Substitutions in a minibinder against a Burkholderiales solute-binding protein

The target is a Burkholderiales protein containing a solute-binding protein family 3/N-terminal domain. All structures and binding effects here are computed, and no binder has been made or tested.

Target sequence: MATFSSRFQIRRKVGRLQAAFILLLASAMPWAGAAEFKVDLIQLDPWAKPNPDAALRTKEPLIGIIVDLLHEFERRSGHTTRQSLTPYARVERDLQQGDIDFTIMAWSDTRSSYAKRGTALVALEFGVMARQGISIKRYEDLKNIVTAAPRGLKVDPRFDSDSSMPKELVRDYTQAIRMAVADRKAKAVAGGLASLNHLIQQFGLAGEFGDVLVLNTSYLTVAFSKQSKQLAAEAQVNAVFKAMVDDGTAKRIFERWMFPPKN

Starting binder, 87 residues: MTKQEEAQEVLSNYQIQAQEMGMDAYELLLQLFNLLPEGNEEVDEEIIEMMKILFEGLSKEEIKEIIKKAEDPSFKKFVEKFLKLYE

Structure prediction before any mutation:
């Protein structure tokens, strides 16, 4: 009545080793071979621009936030991107016609007929940035100050249409910043908060601004052309970018360019 | 600096705004139109150069399709004046 009940630990170790080996082999195999994706970029500092360092330009012709996002995508996926600096309206045409596979830009539902909304990479905050020493903690505080804003810029539907909020309309962000700091005709500026901060840093004016009030948010997204010959890869492309969001890499890339360390 | 280089610099400011807001080409073109003084019968040379850069690589027919939904007669007239000068 003695039954052999011993299980060889060696067999279980071998089984686990075989399973781990199979998983490692499966994860190392490229799907369907490496692909090249065509991506249009709009030349906008710090989003995408020619590399100013001539010694590096052959290896890295383009730099910027979107370039770094695409570089990390290439590293993780084993795919490549063919990047082109492209006029704004041509990016839209290329997306419509499938002459590019995808681009990275803030999403608008006006693109839904020709592009698929993909992974949201970075939140883009809009609002008001006040001069140092001016308190703006809530929406109603904006009634007490004049805010410089570029004409035609959409910040937030409530703020944009609110005639009780004093506004000085100017041509662009540069003139808004001048009006707040040099001309002192305004106590705040409105717009995309990261882009305002970037320009303020470039101008050496970081000490001139303080409180920020966020009013609205858009999202930098992957927009895949519905006409792309590589549309079958769209889900995989988005999954790679989503992993970059989930582990904080996309945010770190964005912040490195828009909010660089001081000194 | 060339006229084209100056136009590119100015256009970049509006394209930053457009990119952050997710504006399409029609919305960006409306933004450029809003820069014109009311009653100006001549299109500013700088605005012409910005529009040439914005629409580079598009045909006149493609530009007309972008503005097809426009309802404002002044805006349509602005684009039509540009198209007469567009190569």
């Amino acid at each position: 009545m003695a039954t052999f009940s011993s299980r060889f630990q060696i067999r279980r170790k071998v089984g686990r080793l075989q399973a781990a080996f199979i998983l490692l082999l499966a994860s190392a195999m490229p799907w369907a071979g490496a692909a090249e994706f065509k991506v249009d970029l709009i030349q906008l500092d710090p989003w995408a621009k020619p590399n100013p360092d001539a010694a590096l330009r052959t290896k890295e012709p383009l730099i910027g936030i979107i370039v770094d996002l695409l570089h990390e995508f290439e590293r993780r996926s084993g795919h490549t991107t063919r990047q082109s600096l492209t006029p704004y309206a041509r990016v839209e045409r290329d997306l419509q016609q499938g002459d590019i596979d995808f681009t990275i830009m803030a999403w608008s539902d006006t693109r839904s007929s020709y592009a698929k909304r993909g992974t949201a990479l970075v939140a883009l905050e809009f609002g008001v940035m006040a001069r140092q020493g001016i308190s703006i903690k809530r929406y109603e505080d904006l009634k007490n100050i004049v805010t410089a804003a570029p004409r035609g810029l959409k910040v937030d539907p409530r703020f944009d249409s609110d005639s009780s909020m004093p506004k000085e309309l100017v041509r662009d962000y540069t003139q808004a910043i001048r009006m707040a700091v040099a001309d002192r005709k305004a106590k705040a500026v409105a717009g995309g908060l990261a882009s305002l901060n970037h320009l303020i840093q470039q101008f050496g004016l970081a000490g001139e601004f303080g409180d920020v009030l966020v009013l609205n948010t858009s999202y930098l997204t992957v927009a895949f052309s519905k006409q792309s010959k590589q549309l079958a890869a769209e889900a995989q492309v988005n999954a790679v970018f989503k992993a970059m969001v989930d582990d904080g890499t996309a945010k770190r890339i964005f912040e490195r360019w828009m909010f660089p360390p001081k000194n | 600096m060339t006229k084209q280089e100056e136009a590119q610099e100015v256009l970049s400011n509006y394209q930053i705004q457009a990119q952050e807001m997710g504006m399409d080409a029609y919305e960006l073109l409306l933004q450029l139109f809003n820069l014109l003084p009311e009653g100006n019968e001549e299109v500013d040379e700088e605005i012409i150069e910005m529009m040439k850069i914005l629409f580079e690589g598009l045909s006149k027919e493609e530009i007309k399709e972008i503005i097809k939904k426009a309802e404002d007669p002044s805006f349509k007239k602005f684009v039509e004046k540009f198209l007469k000068l567009y190569e």

The binder's first helix lays Gln15, Ile16 and Gln19 against target Leu44, while Glu20 hydrogen-bonds to target Tyr173 and Ser195. The following loop bonds through its backbone to target Tyr88 and Arg111. Binder Leu54 through Glu62 cover the target's Pro87 to Arg93 stretch. Each mutant is built on the baseline, the best design so far, and compared with it.

1. If the binder takes on lysine in place of Ser12 and isoleucine in place of Tyr14, its engagement will likely be severely impaired. Ser12 only grazes target Leu44, whereas Tyr14 packs against and hydrogen-bonds to target Arg171. The mutant cannot be placed reliably. Isoleucine has neither ring nor hydroxyl to offer the arginine, but the lysine may also contribute.

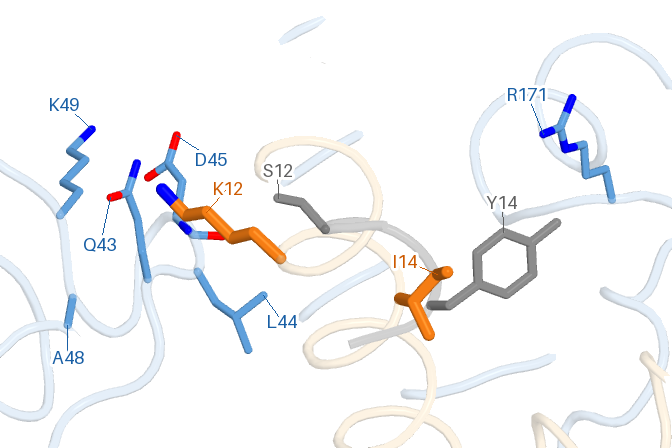
Ile14 and Lys12, overlaid on the baseline pose near target Leu44 and Arg171, with old side chains gray, new ones orange and target residues blue. Only one of the repeated predictions is pictured each time, with dashes for its possible hydrogen bonds; some don't hold up in repeat predictions, and the text doesn't count them.

2. With leucine in place of Val10, glutamate in place of Gln19 and leucine in place of Glu27, the binder is predicted to bind far less tightly. No dependable pose emerges. Val10 and Glu27 make little or no contact, but Gln19 rests on target Leu44 and Trp47, so a charge against that nonpolar surface is a plausible cause.

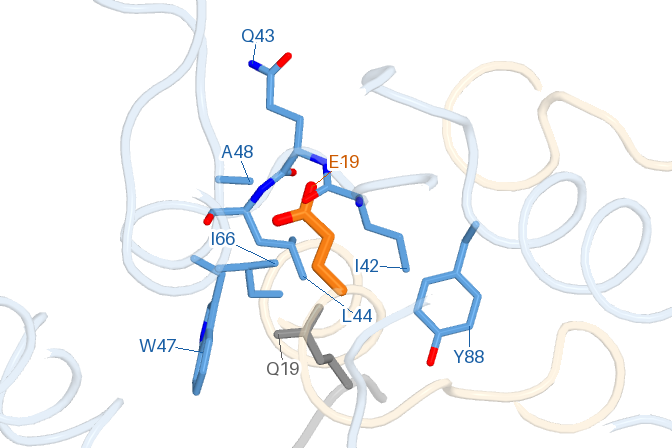
Glutamate in place of Gln19, overlaid on the baseline pose near target Leu44 and Trp47.

3. Modelled with the target, the mutant with isoleucine in place of Glu20 and arginine in place of Glu62 is seemingly a much weaker binder. Its placement is uncertain. Isoleucine cannot reproduce Glu20's side-chain hydrogen bonds to target Tyr173 and Ser195, and arginine puts a like charge where Glu62 forms a salt bridge with target Arg93. Either could be costly.

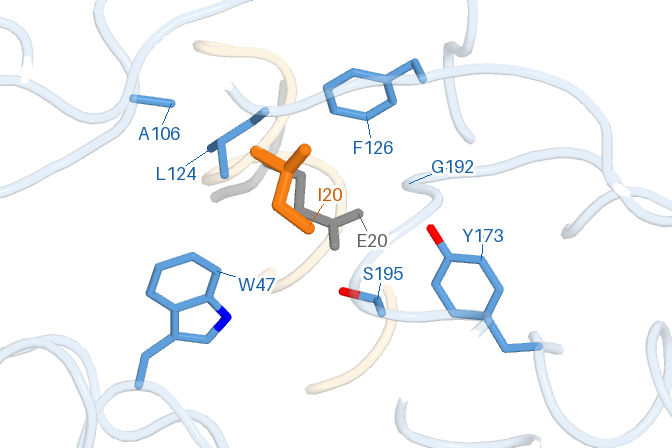
Isoleucine in place of Glu20, with target Phe126, Tyr173 and Ser195.

4. Introduced into the baseline, methionine in place of Leu35 and isoleucine in place of Glu56 produce a predicted loss in binding. Met35 packs against target Arg171, which leucine only brushes, and Ile56 keeps the contact with target Pro87. These contacts do not explain the loss.

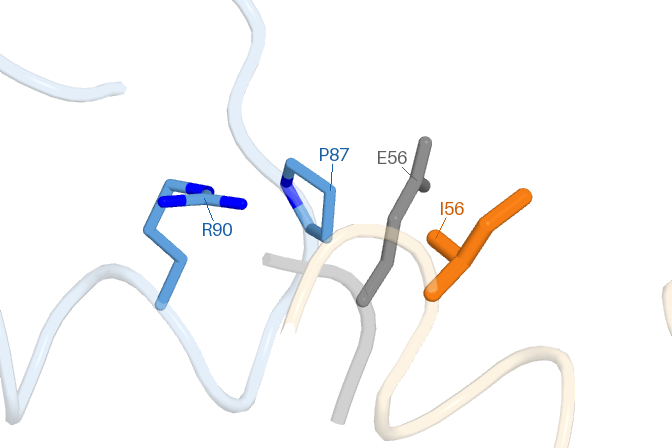
Isoleucine in place of Glu56, with target Pro87 and Arg90.

5. The mutant with arginine in place of Gly57, isoleucine in place of Leu58 and aspartate in place of Glu62 behaves in the model as a badly compromised binder. It settles into no trustworthy pose. In the baseline, Gly57 skims target Arg90 and Arg93, Leu58 rests on target Ala89 and Arg90, and Glu62 pairs with target Arg93. A bulky cation at 57 may crowd and repel those arginines, though its effect is not isolated.

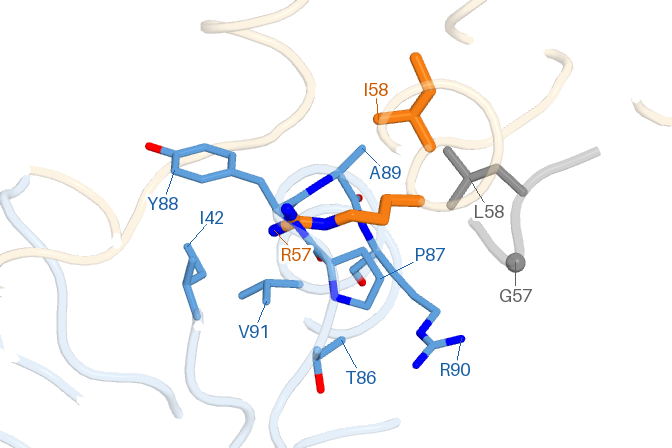
Arg57 and Ile58, overlaid on the baseline pose near target Ala89 and Arg90.

6. The mutant with phenylalanine in place of Met23 and serine in place of Leu35 gains predicted affinity. Phe23 retains the backbone hydrogen bonds to target Tyr88 and Arg111 and adds packing against target Lys154, whose long aliphatic stem can suit a ring. Ser35 now rests on target Arg171, while binder Gln19 leaves target Trp47. Either substitution could be responsible, and both enter the baseline.

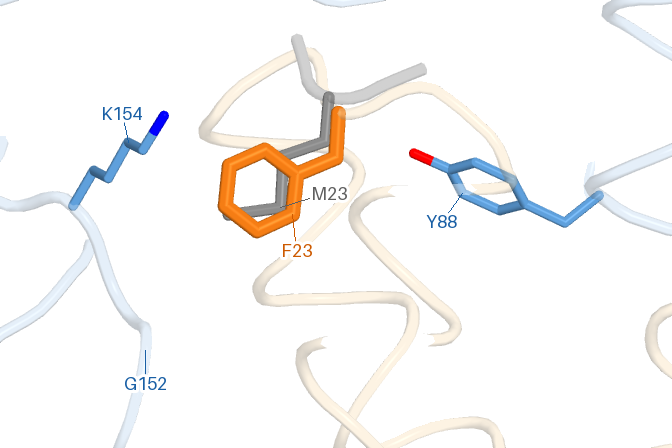
Phenylalanine in place of Met23, with target Tyr88, Gly152 and Lys154.

7. If the binder takes on aspartate in place of Glu20, tyrosine in place of Phe23 and aspartate in place of Glu62, its engagement will likely be preserved. Asp20 still hydrogen-bonds to target Tyr173 and Ser195, though the backbone bond to target Ser218 goes. Asp62 still pairs with target Arg93. Tyr23 trades packing on target Lys154 for a hydrogen bond to the backbone of target Gly152. Shorter acids seem tolerated, making Asp62 a less likely culprit in mutant 5. The baseline stays.

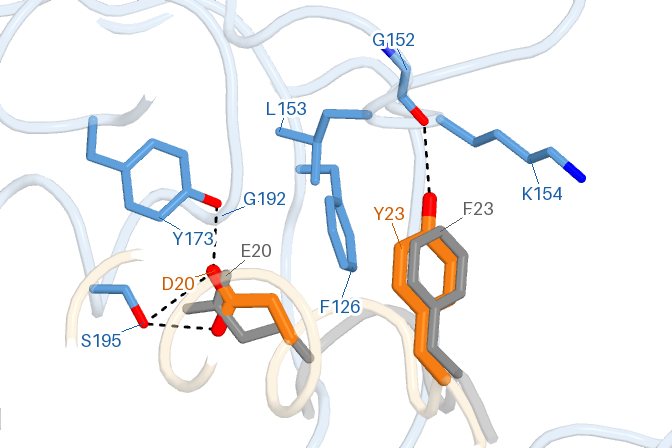
Asp20 and Tyr23, with target Gly152, Lys154, Tyr173 and Ser195.

8. With methionine in place of Gln19, glutamine in place of Met21 and isoleucine in place of Val43, the binder is predicted to bind more tightly. Met19 extends the packing from target Leu44 to Trp47 and Met105, and its backbone bond switches from target Tyr88 to Ala106. Gln21 keeps methionine's contacts with target Phe126, Leu153 and Lys154 and adds a hydrogen bond to that lysine's backbone. Position 43 makes no steady contact either way, and Phe23 loses its packing on target Lys154. Fuller nonpolar contact at 19 and an amide at 21 may both help. All three substitutions carry forward.

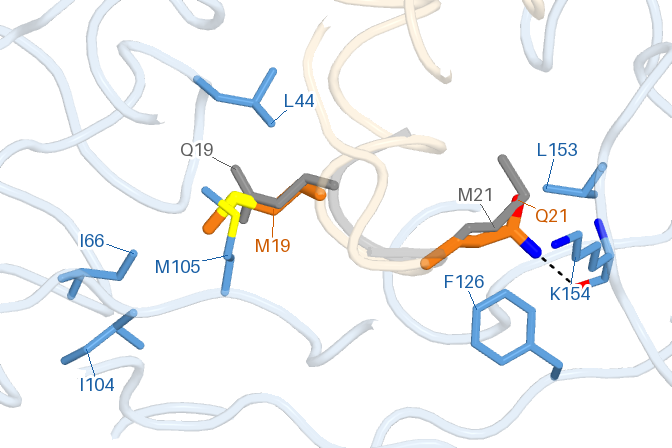
Met19 and Gln21, with target Leu44, Met105, Phe126 and Lys154.

9. Modelled in the complex, the mutant with methionine in place of Gln21, leucine in place of Ser35 and proline in place of Glu56 is seemingly a far weaker binder. Met21 keeps target Phe126 and reaches Val155, but loses target Leu153 and Lys154. Leu35 makes no steady contact, and Pro56 leaves target Pro87. The pose shifts, drawing binder Glu6 and Glu9 to target Arg151. Since Met21 and Leu35 both occur in the starting design, the proline may be behind the shift.

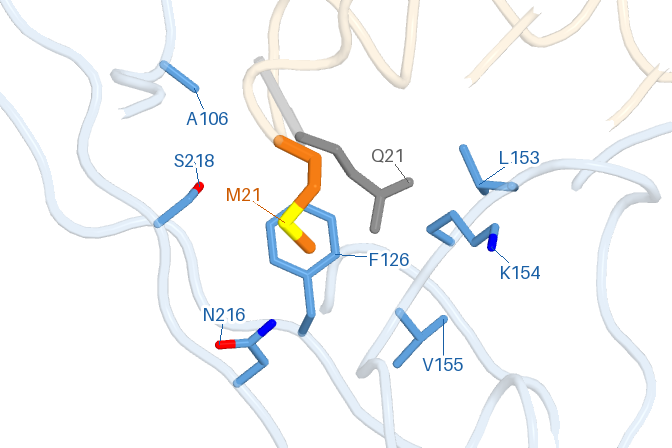
Methionine in place of Gln21, with target Phe126, Lys154 and Val155.

10. In the baseline, methionine in place of Gln17 and leucine in place of Ile53 produce a computed loss in binding. Met17 keeps target Pro150, Leu153 and Tyr173 and adds Asp172. Position 53 still only grazes target Pro87, while binder Leu58 loses target Arg90. A nonpolar side chain may be a poor neighbour for the aspartate, but the contacts give no clear cause.

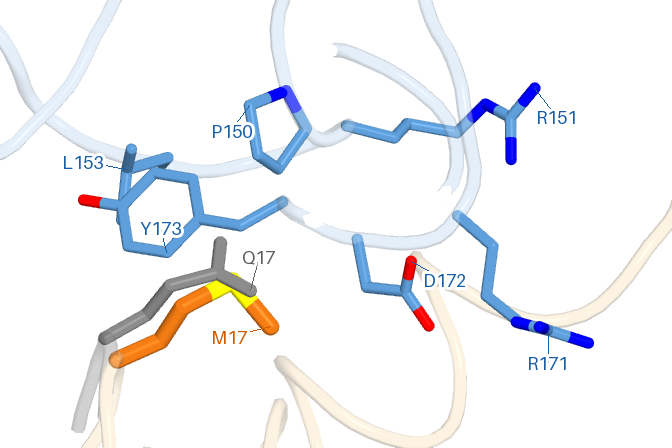
Methionine in place of Gln17, with target Pro150, Leu153, Asp172 and Tyr173.

11. The mutant with glutamate in place of Gln15, leucine in place of Phe23 and valine in place of Leu54 behaves as a compromised binder in the prediction. Glu15 and Leu23 keep their predecessors' contacts. Val54, however, gives up both packing on target Tyr88 and a backbone hydrogen bond with target Ala89, and neighbouring Phe55 also loses that alanine. A short, β-branched residue may seat this helix end poorly, and new polar contacts elsewhere apparently do not compensate.

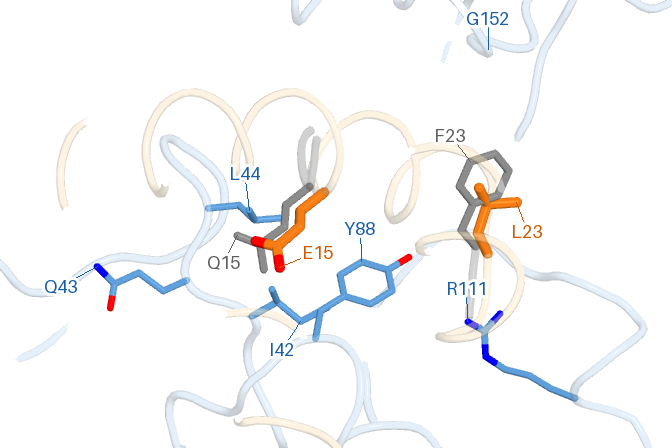
Leu23 and Glu15, with target Leu44, Tyr88 and Arg111.

12. The mutant with phenylalanine in place of Gln21 and lysine in place of Leu58 loses a great deal of predicted affinity. Phe21 touches target Phe126 and Lys154 but loses Leu153 and the backbone hydrogen bond. Lys58 gains a salt bridge with target Glu92 while leaving target Arg90 and Arg93. Binder Asn13, Ile16 and Gln17 also shed contacts, suggesting a less well seated first helix.

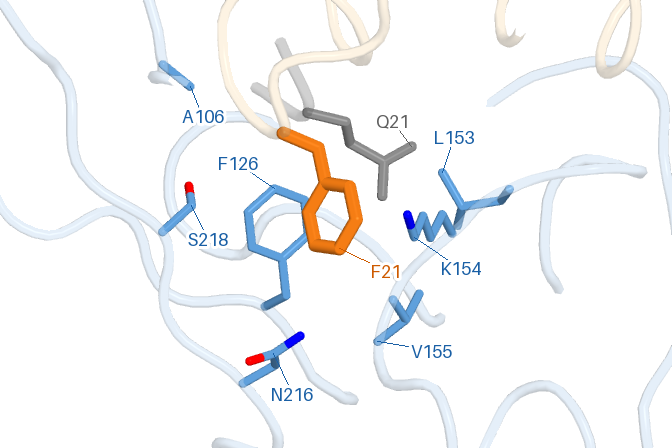
Phenylalanine in place of Gln21, with target Phe126, Leu153 and Lys154.

13. If the binder takes on serine in place of Gln8, glutamate in place of Gln21 and serine in place of Leu28, its engagement will likely be greatly impaired. Ser8 loses a faint contact with target Gln43, and Ser28 adds a hydrogen bond to target Tyr88. Glu21 still bonds to the backbone of target Lys154 but loses Leu153, and binder Asn13, Ile16 and Gln17 shed the same contacts as in mutant 12. That hydrogen bond alone seems insufficient, and a charge may sit badly beside target Phe126.

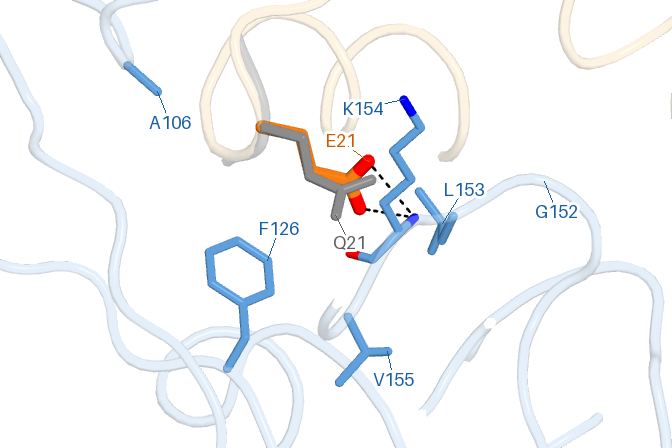
Glutamate in place of Gln21, with target Phe126, Leu153 and Lys154.

14. With isoleucine in place of Met19 and tyrosine in place of Phe55, the binder is expected to bind more tightly. Ile19 keeps target Leu44 and Trp47 and gains Ile42, giving up target Met105 and the backbone bond with Ala106. Tyr55 rests on target Ala89 as phenylalanine does, and binder Glu9 gains a salt bridge with target Arg178. A branched side chain may fit the nonpolar patch better, though neither substitution is tried alone. Both are kept.

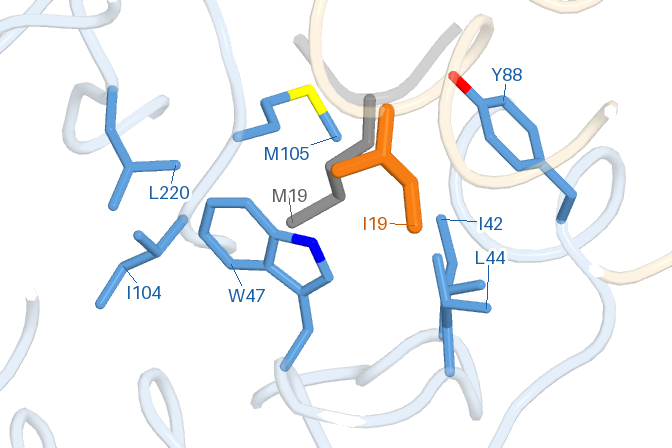
Isoleucine in place of Met19, with target Ile42, Leu44 and Trp47.

Mutant 14 is the best design overall, with a confidently modelled interface and far better predicted binding than the start. It carries Ile19, Gln21, Phe23, Ser35, Ile43 and Tyr55.

Final binder: MTKQEEAQEVLSNYQIQAIEQGFDAYELLLQLFNSLPEGNEEIDEEIIEMMKILYEGLSKEEIKEIIKKAEDPSFKKFVEKFLKLYE

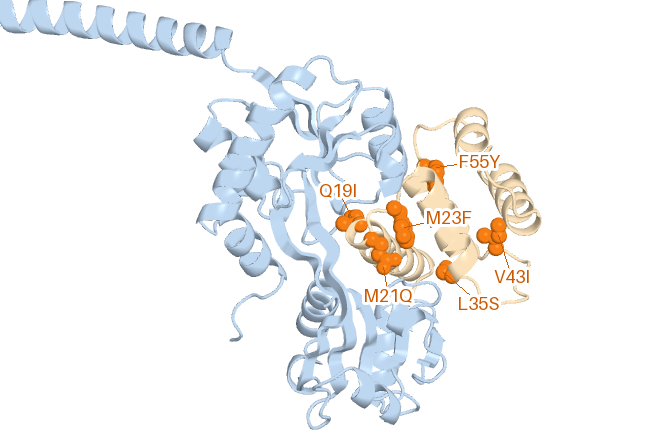
The final complex, with the target pale blue, the binder pale orange and side chains that differ from the start as orange spheres.

Because the substitutions come in groups, the preferences of single positions remain inferences. On the binder's first helix, the predictions favor a nonpolar residue at 19, isoleucine in the best design, against target Ile42, Leu44 and Trp47. They favor glutamate or aspartate at 20 for target Tyr173 and Ser195. Glutamine suits 21, where it packs on target Phe126 and Leu153 while bonding to the backbone of target Lys154. They also favor retaining Tyr14 and Gln17.

Beyond that helix, the predictions favor phenylalanine or tyrosine at 23, with the loop's backbone bonded to target Tyr88 and Arg111, and serine at 35. Along the target's Pro87 to Arg93 stretch, they favor leucines at 54 and 58, glycine at 57, and acids at 56 and 62.

The mutants predicted to bind worse suggest avoiding a charge at 19 or 21, a ring at 21, a nonpolar residue at 20, valine at 54, proline at 56, and positive side chains at 57, 58 or 62, near target Arg90 and Arg93.